Mutating a nanobody against an Actinomadura thioredoxin

Target, thioredoxin from Actinomadura sp. KC06: MADETIVDVTSANYAQVMEMSNTKPVVLNFTAGWCHWCQVQKPYLQRYHDEDAGAWVWARVDVDRNPSIMRQYGVRGIPALVSVRKGSEYGSRFVGFDPSSPEALRAWLTNVIRNY

Starting nanobody: QVQLQESGGGLVQAGGSLRLSCAASGITIKDNPMAWYRQTPGKQRERIAIIKSDGSASYVDSVKGRFTISRDDAKNTMYLQMNSLIPEDTAVYYCNLAVRLDFFYFFFWGRGTQVTVSS

Residues are numbered sequentially along each chain, without an antibody numbering scheme. Every structure here, and every gain, loss or tie, was computed rather than measured.

The site centered on the target's Trp34, Cys35 and Trp37 and its loops at Arg76 to Pro79 and Val95 to Pro99. The nanobody laid an aromatic stretch of CDR3, Phe103 to Phe107, across this surface, pairing its backbone with target Phe97, Ile78 and Arg76. Binder Pro33, Ile50 and Ala98 gathered around target Trp34. To one side, the framework rested on target Pro67 and Ser68, and its Arg47 formed a salt bridge with target Asp64.

For binding to the target, the CDR3 mutations R100E and F104Y were together predicted to be harmful. Arg100 had lain against target His36, whereas the glutamate hydrogen-bonded to Trp37. Tyr104 kept the phenylalanine's contacts with target Val95 and Gly96 but left Gly77 and Ile78, and binder Ile50 came off target Trp34. The lost packing may have outweighed the new bond, and the starting design was retained.

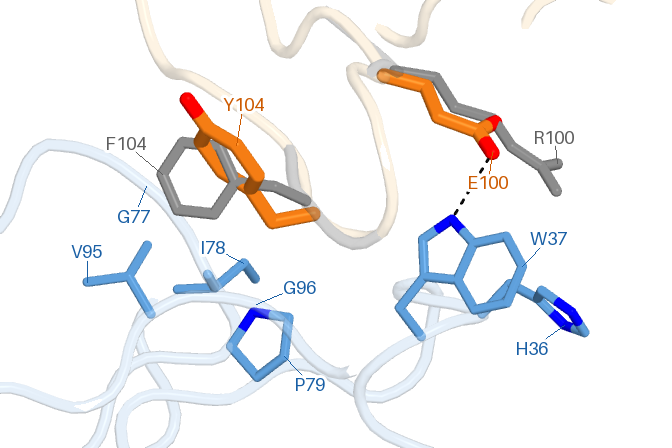
F104Y and R100E, with old side chains in gray, new ones in orange and target residues, including His36, Trp37, Val95 and Gly96, in blue. The close-ups each come from a single predicted structure, whose polar contacts are dashed; some don't hold up in repeat predictions, and the text doesn't count them.

The R100E, F104Y, F107M mutant was expected to bind less avidly than the starting design. Glu100 again bonded to target Trp37, and this time Tyr104 preserved the old packing. Met107 still reached target Trp34, Val63 and Met70 but missed Gly77 and Ile78, suggesting that a flexible chain filled this hydrophobic patch less well than a ring. None of these mutations was kept.

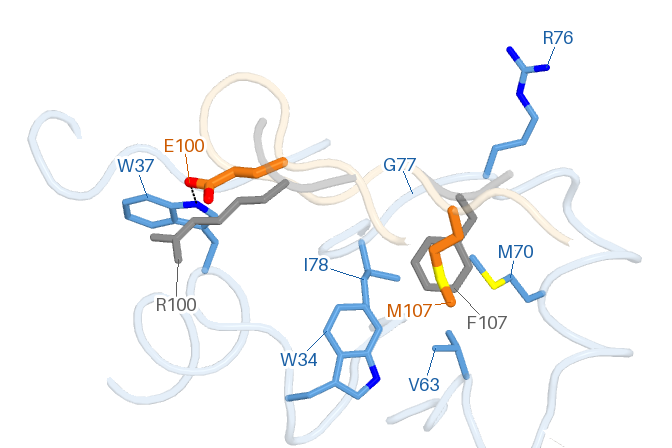
F107M and R100E with target Trp34, Trp37, Val63, Met70 and Ile78.

With D102G, F104Y and F106L, the modelled complex was tighter than the starting one. Asp102 had only grazed target Trp37, while Gly102 hydrogen-bonded to it through the backbone, perhaps because glycine let the loop turn more freely. Tyr104 retained the ring's packing and added a hydrogen bond to the backbone of target Gly77, and Leu106 took over the phenylalanine's place against target Arg76. Their contributions could not be separated, and all three went forward in the best design so far.

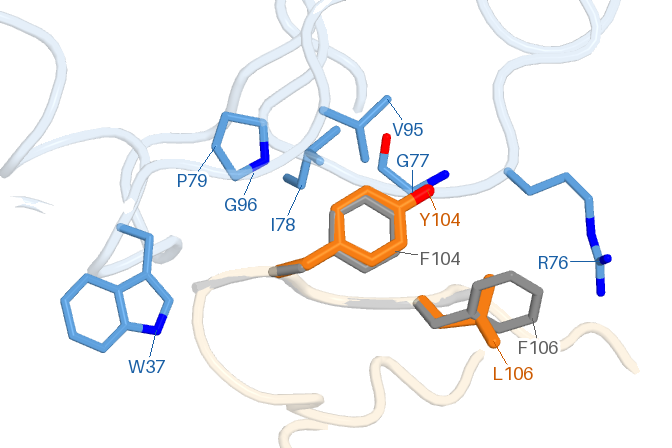
F104Y and F106L beside target Arg76, Gly77, Ile78, Val95 and Gly96.

Combining Y104F with Y105W was very harmful to predicted binding. Removing the hydroxyl at binder position 104 removed the bond to target Gly77. Trp105 still lay on target Trp34 and Cys35 but lost the tyrosine's contact with Trp37, so the larger ring may have fitted poorly between the target's tryptophans. Both mutations were dropped.

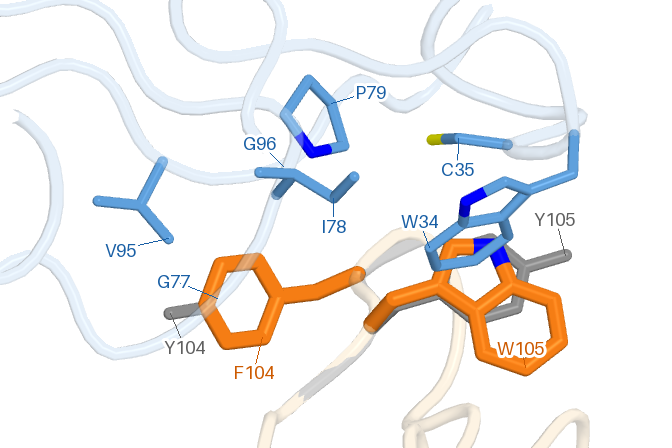
Y104F and Y105W with target Trp34, Cys35, Gly77 and Ile78.

The F103Y, Y105F mutant was expected to bind about as well as the best design so far, which stayed in place. Tyr103 sat on target Trp37, Phe97, Asp98 and Pro99 as the phenylalanine had, and Phe105 matched the tyrosine's packing on target Trp34, Cys35 and Trp37. The backbone pairing also survived. At these positions the rings seemed to matter more than the hydroxyls.

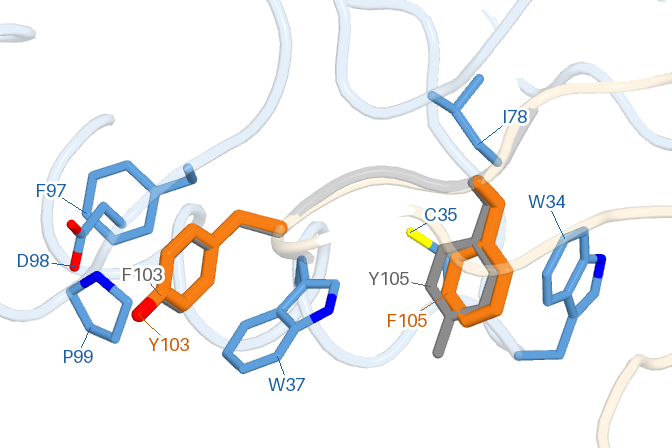
F103Y and Y105F among target Trp34, Cys35, Trp37, Phe97 and Pro99.

The variant carrying P33M in CDR1 and A98W in CDR3 was predicted to form a far looser complex than the best design so far. Both new side chains touched target Trp34, as their predecessors had, and Trp98 extended to target Val63 and Ile78. Binder Phe107, however, lost its hold on target Trp34. The bulky indole probably competed for space that Phe107 already used.

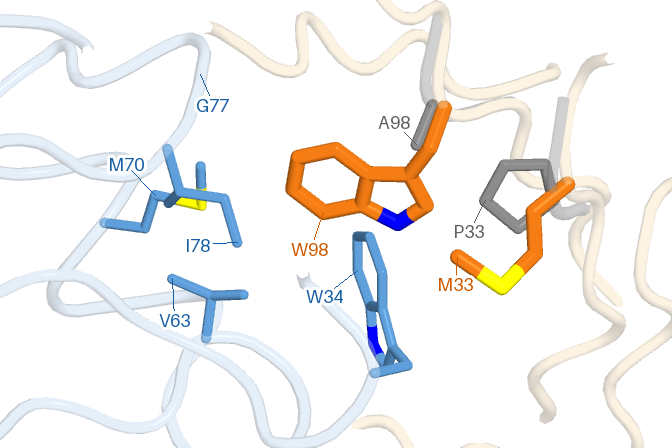
A98W and P33M near target Trp34, Val63 and Ile78.

K52T in CDR2, together with Y104N, was computed to be strongly detrimental. Lys52 had only brushed target Trp34, and the threonine made no lasting contact. Asn104 found a hydrogen bond to the backbone of target Ile78, but its packing shrank to Gly96 and the bond to Gly77 disappeared. A small polar group was apparently a poor exchange for a ring spanning both target loops.

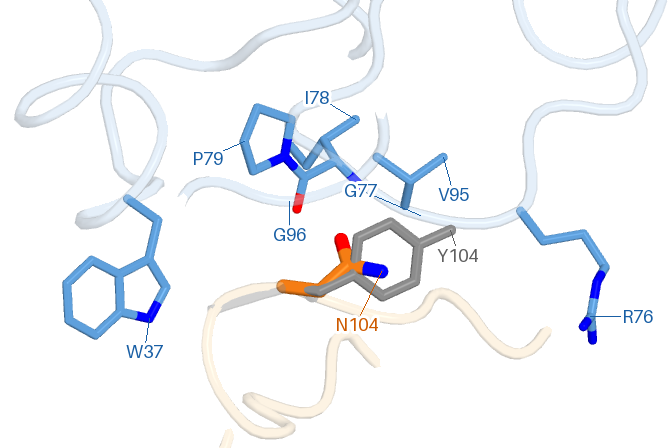
Y104N with target Gly77, Ile78, Val95 and Gly96.

The F103W, L106D mutant was expected to bind much less avidly than the best design so far. Trp103 reproduced the phenylalanine's contacts, while Asp106 replaced the leucine's packing against target Arg76 with a salt bridge. These contacts did not readily explain so large a drop. One possibility is that an exposed ion pair, competing with water, repaid less than nonpolar contact along the arginine.

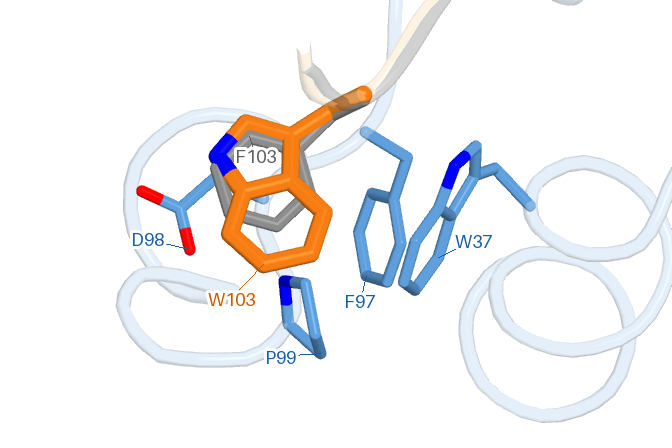
F103W against target Trp37, Phe97, Asp98 and Pro99.

With S58D in CDR2 and R100E, the complex was predicted to be tighter than with the best design so far, and both mutations were carried forward. Arg100 had by now settled against target Trp37; the glutamate kept that packing and added a hydrogen bond, for which a carboxylate and an indole NH are natural partners. Binder position 58 had no stable contact before or after. Since R100E had also appeared in losing variants, either its value depended on its neighbors or Asp58 helped indirectly.

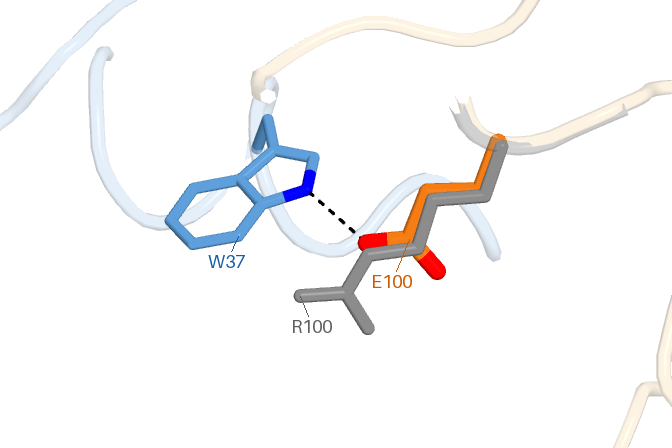
R100E beside target Trp37.

P33L with F107Y did great harm to modelled binding. Leu33 scarcely reached target Trp34, on which the proline had rested. Tyr107 gained a hydrogen bond to target Asp64 but lost Ile78, and binder Arg47 gave up its packing and backbone bond with that same aspartate. The added hydroxyl may have drawn the ring out of its hydrophobic seat and disturbed the framework contact. Neither mutation was kept.

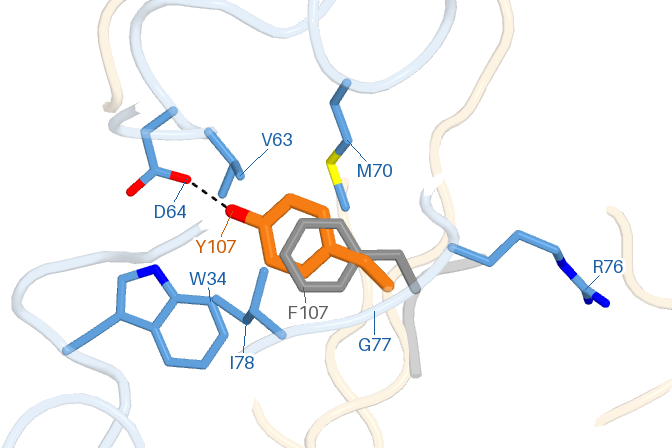
F107Y with target Trp34, Val63, Asp64, Met70 and Ile78.

The I50M, A98K, Y104V mutant was predicted to bind far more weakly than the best design so far. Met50 and Lys98 both stayed on target Trp34, but binder Pro33 lost it, possibly crowded by the long, charged lysine. Tyr104 had been lying on target Val95 and Gly96, whereas the shorter valine touched Gly77 and Ile78 instead. Binder Leu106 also slipped off target Arg76.

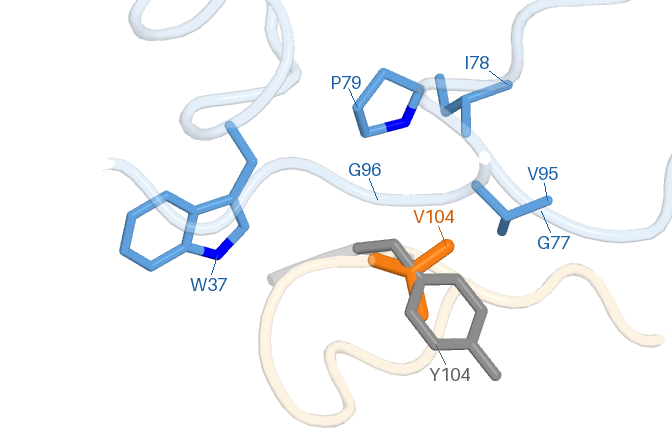
Y104V with target Gly77, Ile78, Pro79, Val95 and Gly96.

G102P, Y105L and L106V gave a much looser computed complex than the best design so far. Proline, which restricts the backbone and has no amide hydrogen, lost the glycine's bond to target Trp37. Leu105 touched target Trp34 and Ile78 but gave up Cys35, Trp37 and a hydrogen bond that the tyrosine had been making to the His36 backbone. Val106 hardly reached target Arg76. Any of these losses could have contributed.

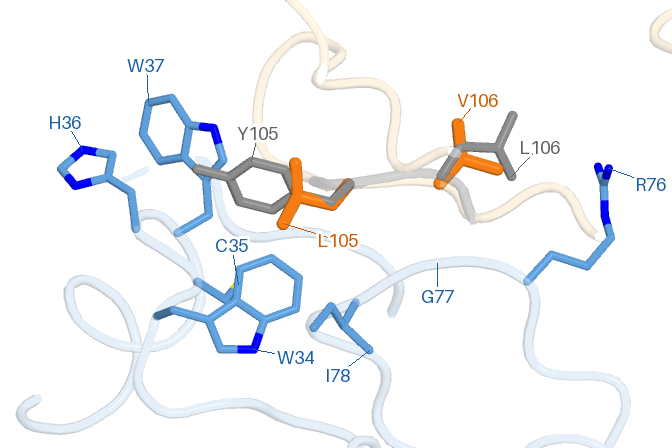
Y105L and L106V near target Trp34, Cys35, His36, Trp37 and Arg76.

For predicted binding, Y104K with L106R was severely damaging, and the pair was discarded. Lys104 kept target Val95 but lost Gly96, and Arg106 only skimmed target Arg76 and Gly77, where the leucine had packed against the arginine. Placing positive charges near target Arg76 plausibly added repulsion to the loss of nonpolar contact.

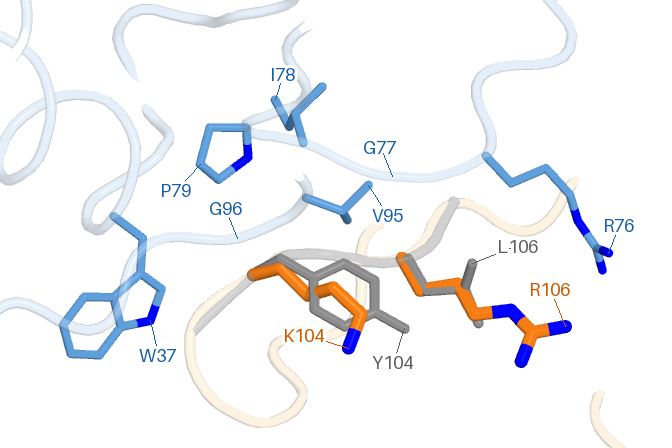
Y104K and L106R with target Arg76, Gly77, Val95 and Gly96.

The A98L, L106E mutant was expected to bind far less avidly than the best design so far. Glu106 both lay along target Arg76 and formed a salt bridge with it, which looked favorable. Leu98 touched target Trp34 as the alanine had, but binder Pro33 lost that residue, and framework contacts with target Pro67 and Asp64 thinned. Extra bulk at position 98 may have shifted the nanobody, although the glutamate could not be cleared of blame.

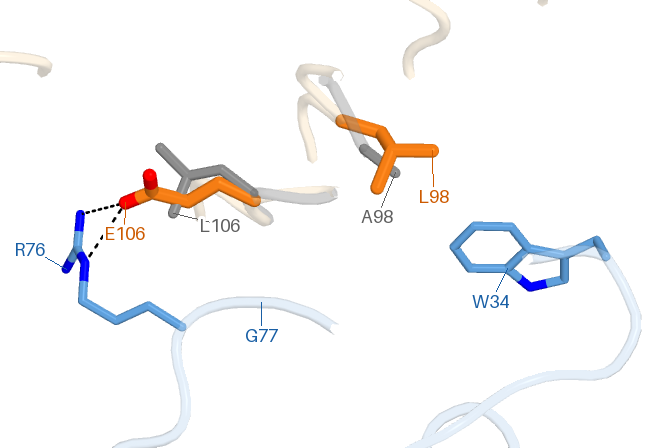
L106E and A98L with target Trp34, Arg76 and Gly77.

The complex with the Y104F, Y105H variant was modelled as much less tight than with the best design so far. Phe104 touched target Gly77 and Val95 in place of Val95 and Gly96. His105 preserved the tyrosine's hydrogen bonds but lost target Trp37, and binder Pro33 and Ile50 both left target Trp34. As with tryptophan and leucine at 105, a poor result accompanied the loss of target Trp37, hinting that this packing mattered.

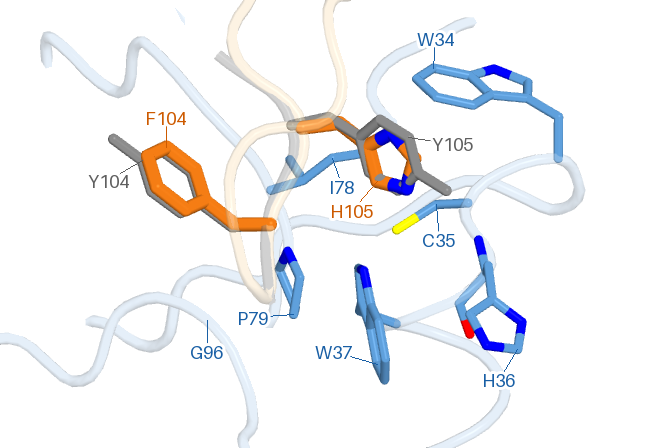
Y105H and Y104F among target Trp34, Cys35, His36, Trp37 and Gly96.

I50L with F107V was predicted to be very harmful and was not retained. Unlike the isoleucine, Leu50 made no lasting contact with target Trp34, and binder Pro33 lost it too. Val107 held the backbone bond to target Arg76 and still touched Trp34, Met70 and Ile78, but fell short of Val63. The smaller side chain probably left the patch underfilled.

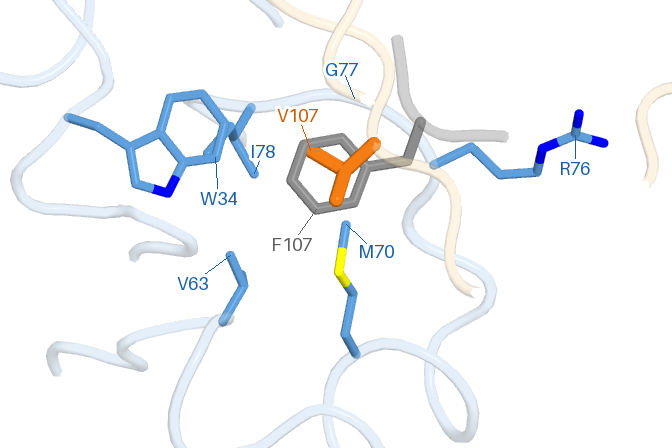
F107V with target Trp34, Val63, Met70 and Ile78.

The A98R, E100F, G102V mutant was expected to bind much more weakly than the best design so far. It could not be placed reliably on the target, so its contacts were unknown. The mutations put a large charged group where alanine had met target Trp34 and replaced the residues that hydrogen-bonded to target Trp37, either of which might have unsettled the loop.

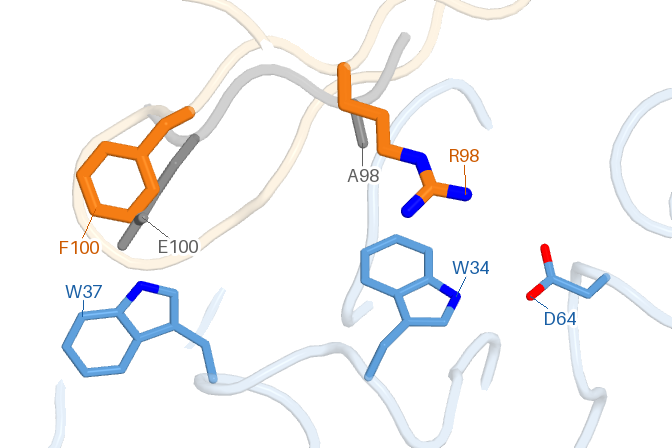
A98R and E100F with target Trp34, Trp37 and Asp64.

P33I with K52M gave a tighter predicted complex than the best design so far, and both were adopted. Ile33 rested on target Trp34 as the proline had, and Met52 lightly touched it where the lysine had made no steady contact. So small a change in contacts did not fully explain the gain, though a more hydrophobic rim around the indole was a reasonable interpretation.

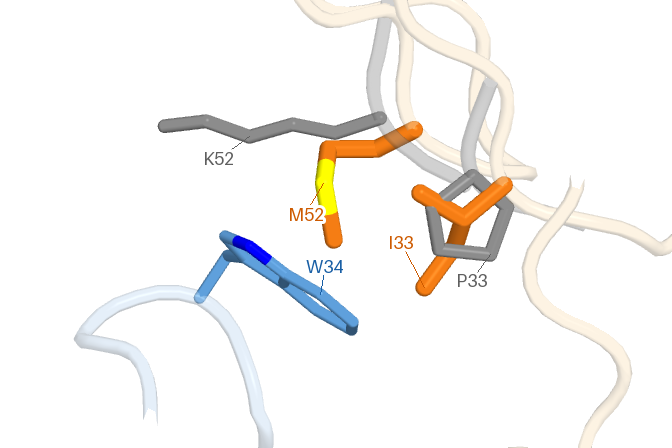
P33I and K52M around target Trp34.

A98N with G102R was computed to be highly unfavorable for binding. Asn98 still met target Trp34 but brought a polar amide into nonpolar surroundings. Arg102 lost the glycine's backbone bond to target Trp37 and found no replacement, while the framework lost some of its contact with target Asp64 and Ser11. The result fitted a preference for very small residues at both binder positions.

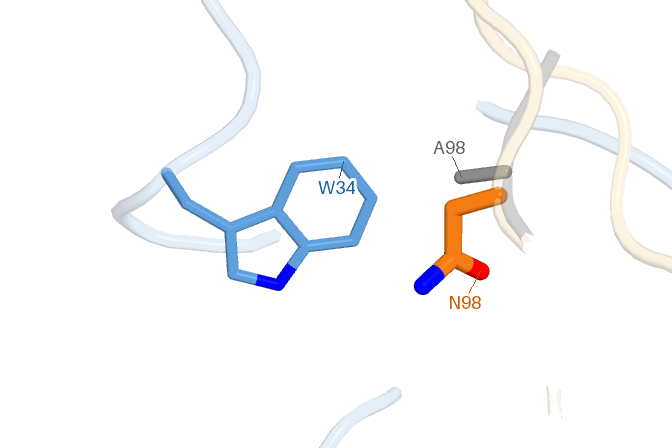
A98N beside target Trp34.

The best design overall carried P33I, K52M, S58D, R100E, D102G, F104Y and F106L. It had a confidently modelled interface and was predicted to bind far better than the starting nanobody.

Final nanobody: QVQLQESGGGLVQAGGSLRLSCAASGITIKDNIMAWYRQTPGKQRERIAIIMSDGSADYVDSVKGRFTISRDDAKNTMYLQMNSLIPEDTAVYYCNLAVELGFYYLFFWGRGTQVTVSS

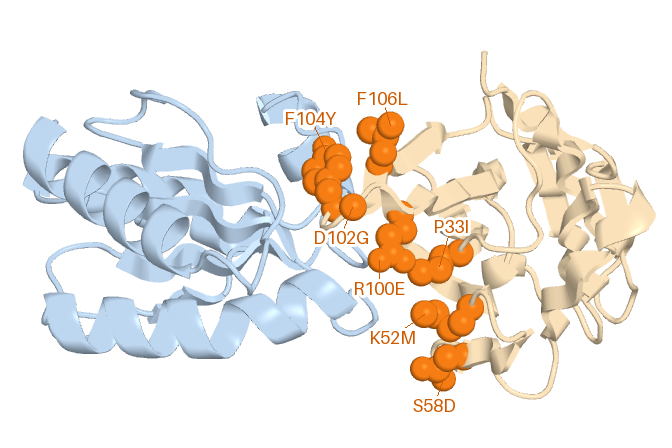
The whole final complex, with the target in pale blue, the binder in pale orange and the side chains that differ from the start as orange spheres.

The predictions favored a binder whose CDR3 paired its backbone with target Arg76, Ile78 and Phe97 and covered the surrounding surface with six-membered rings. Phenylalanine or tyrosine served at binder positions 103 and 105, with the latter position reaching both target tryptophans. Tyrosine at 104 and leucine at 106 belonged to the best combination, and no replacement tried for Phe107 appeared in an improved variant.

Around target Trp34, the preferred arrangement was isoleucine at binder positions 33 and 50, methionine nearby at 52 and alanine at 98. At target Trp37, it was hydrogen bonding from binder Glu100 and the backbone of Gly102, while framework Tyr37 and Arg47 held the flank at target Asp64 and Pro67.

The predictions argued against anything larger than alanine at binder position 98, replacing the glycine at 102, tryptophan at 103 or 105, histidine or leucine at 105, nonaromatic residues at 104 and either charge at 106. Because mutations always came in groups, these preferences remained inferences from combinations. Across them, a new hydrogen bond or salt bridge tended to accompany better predicted binding only when the central hydrophobic packing stayed intact.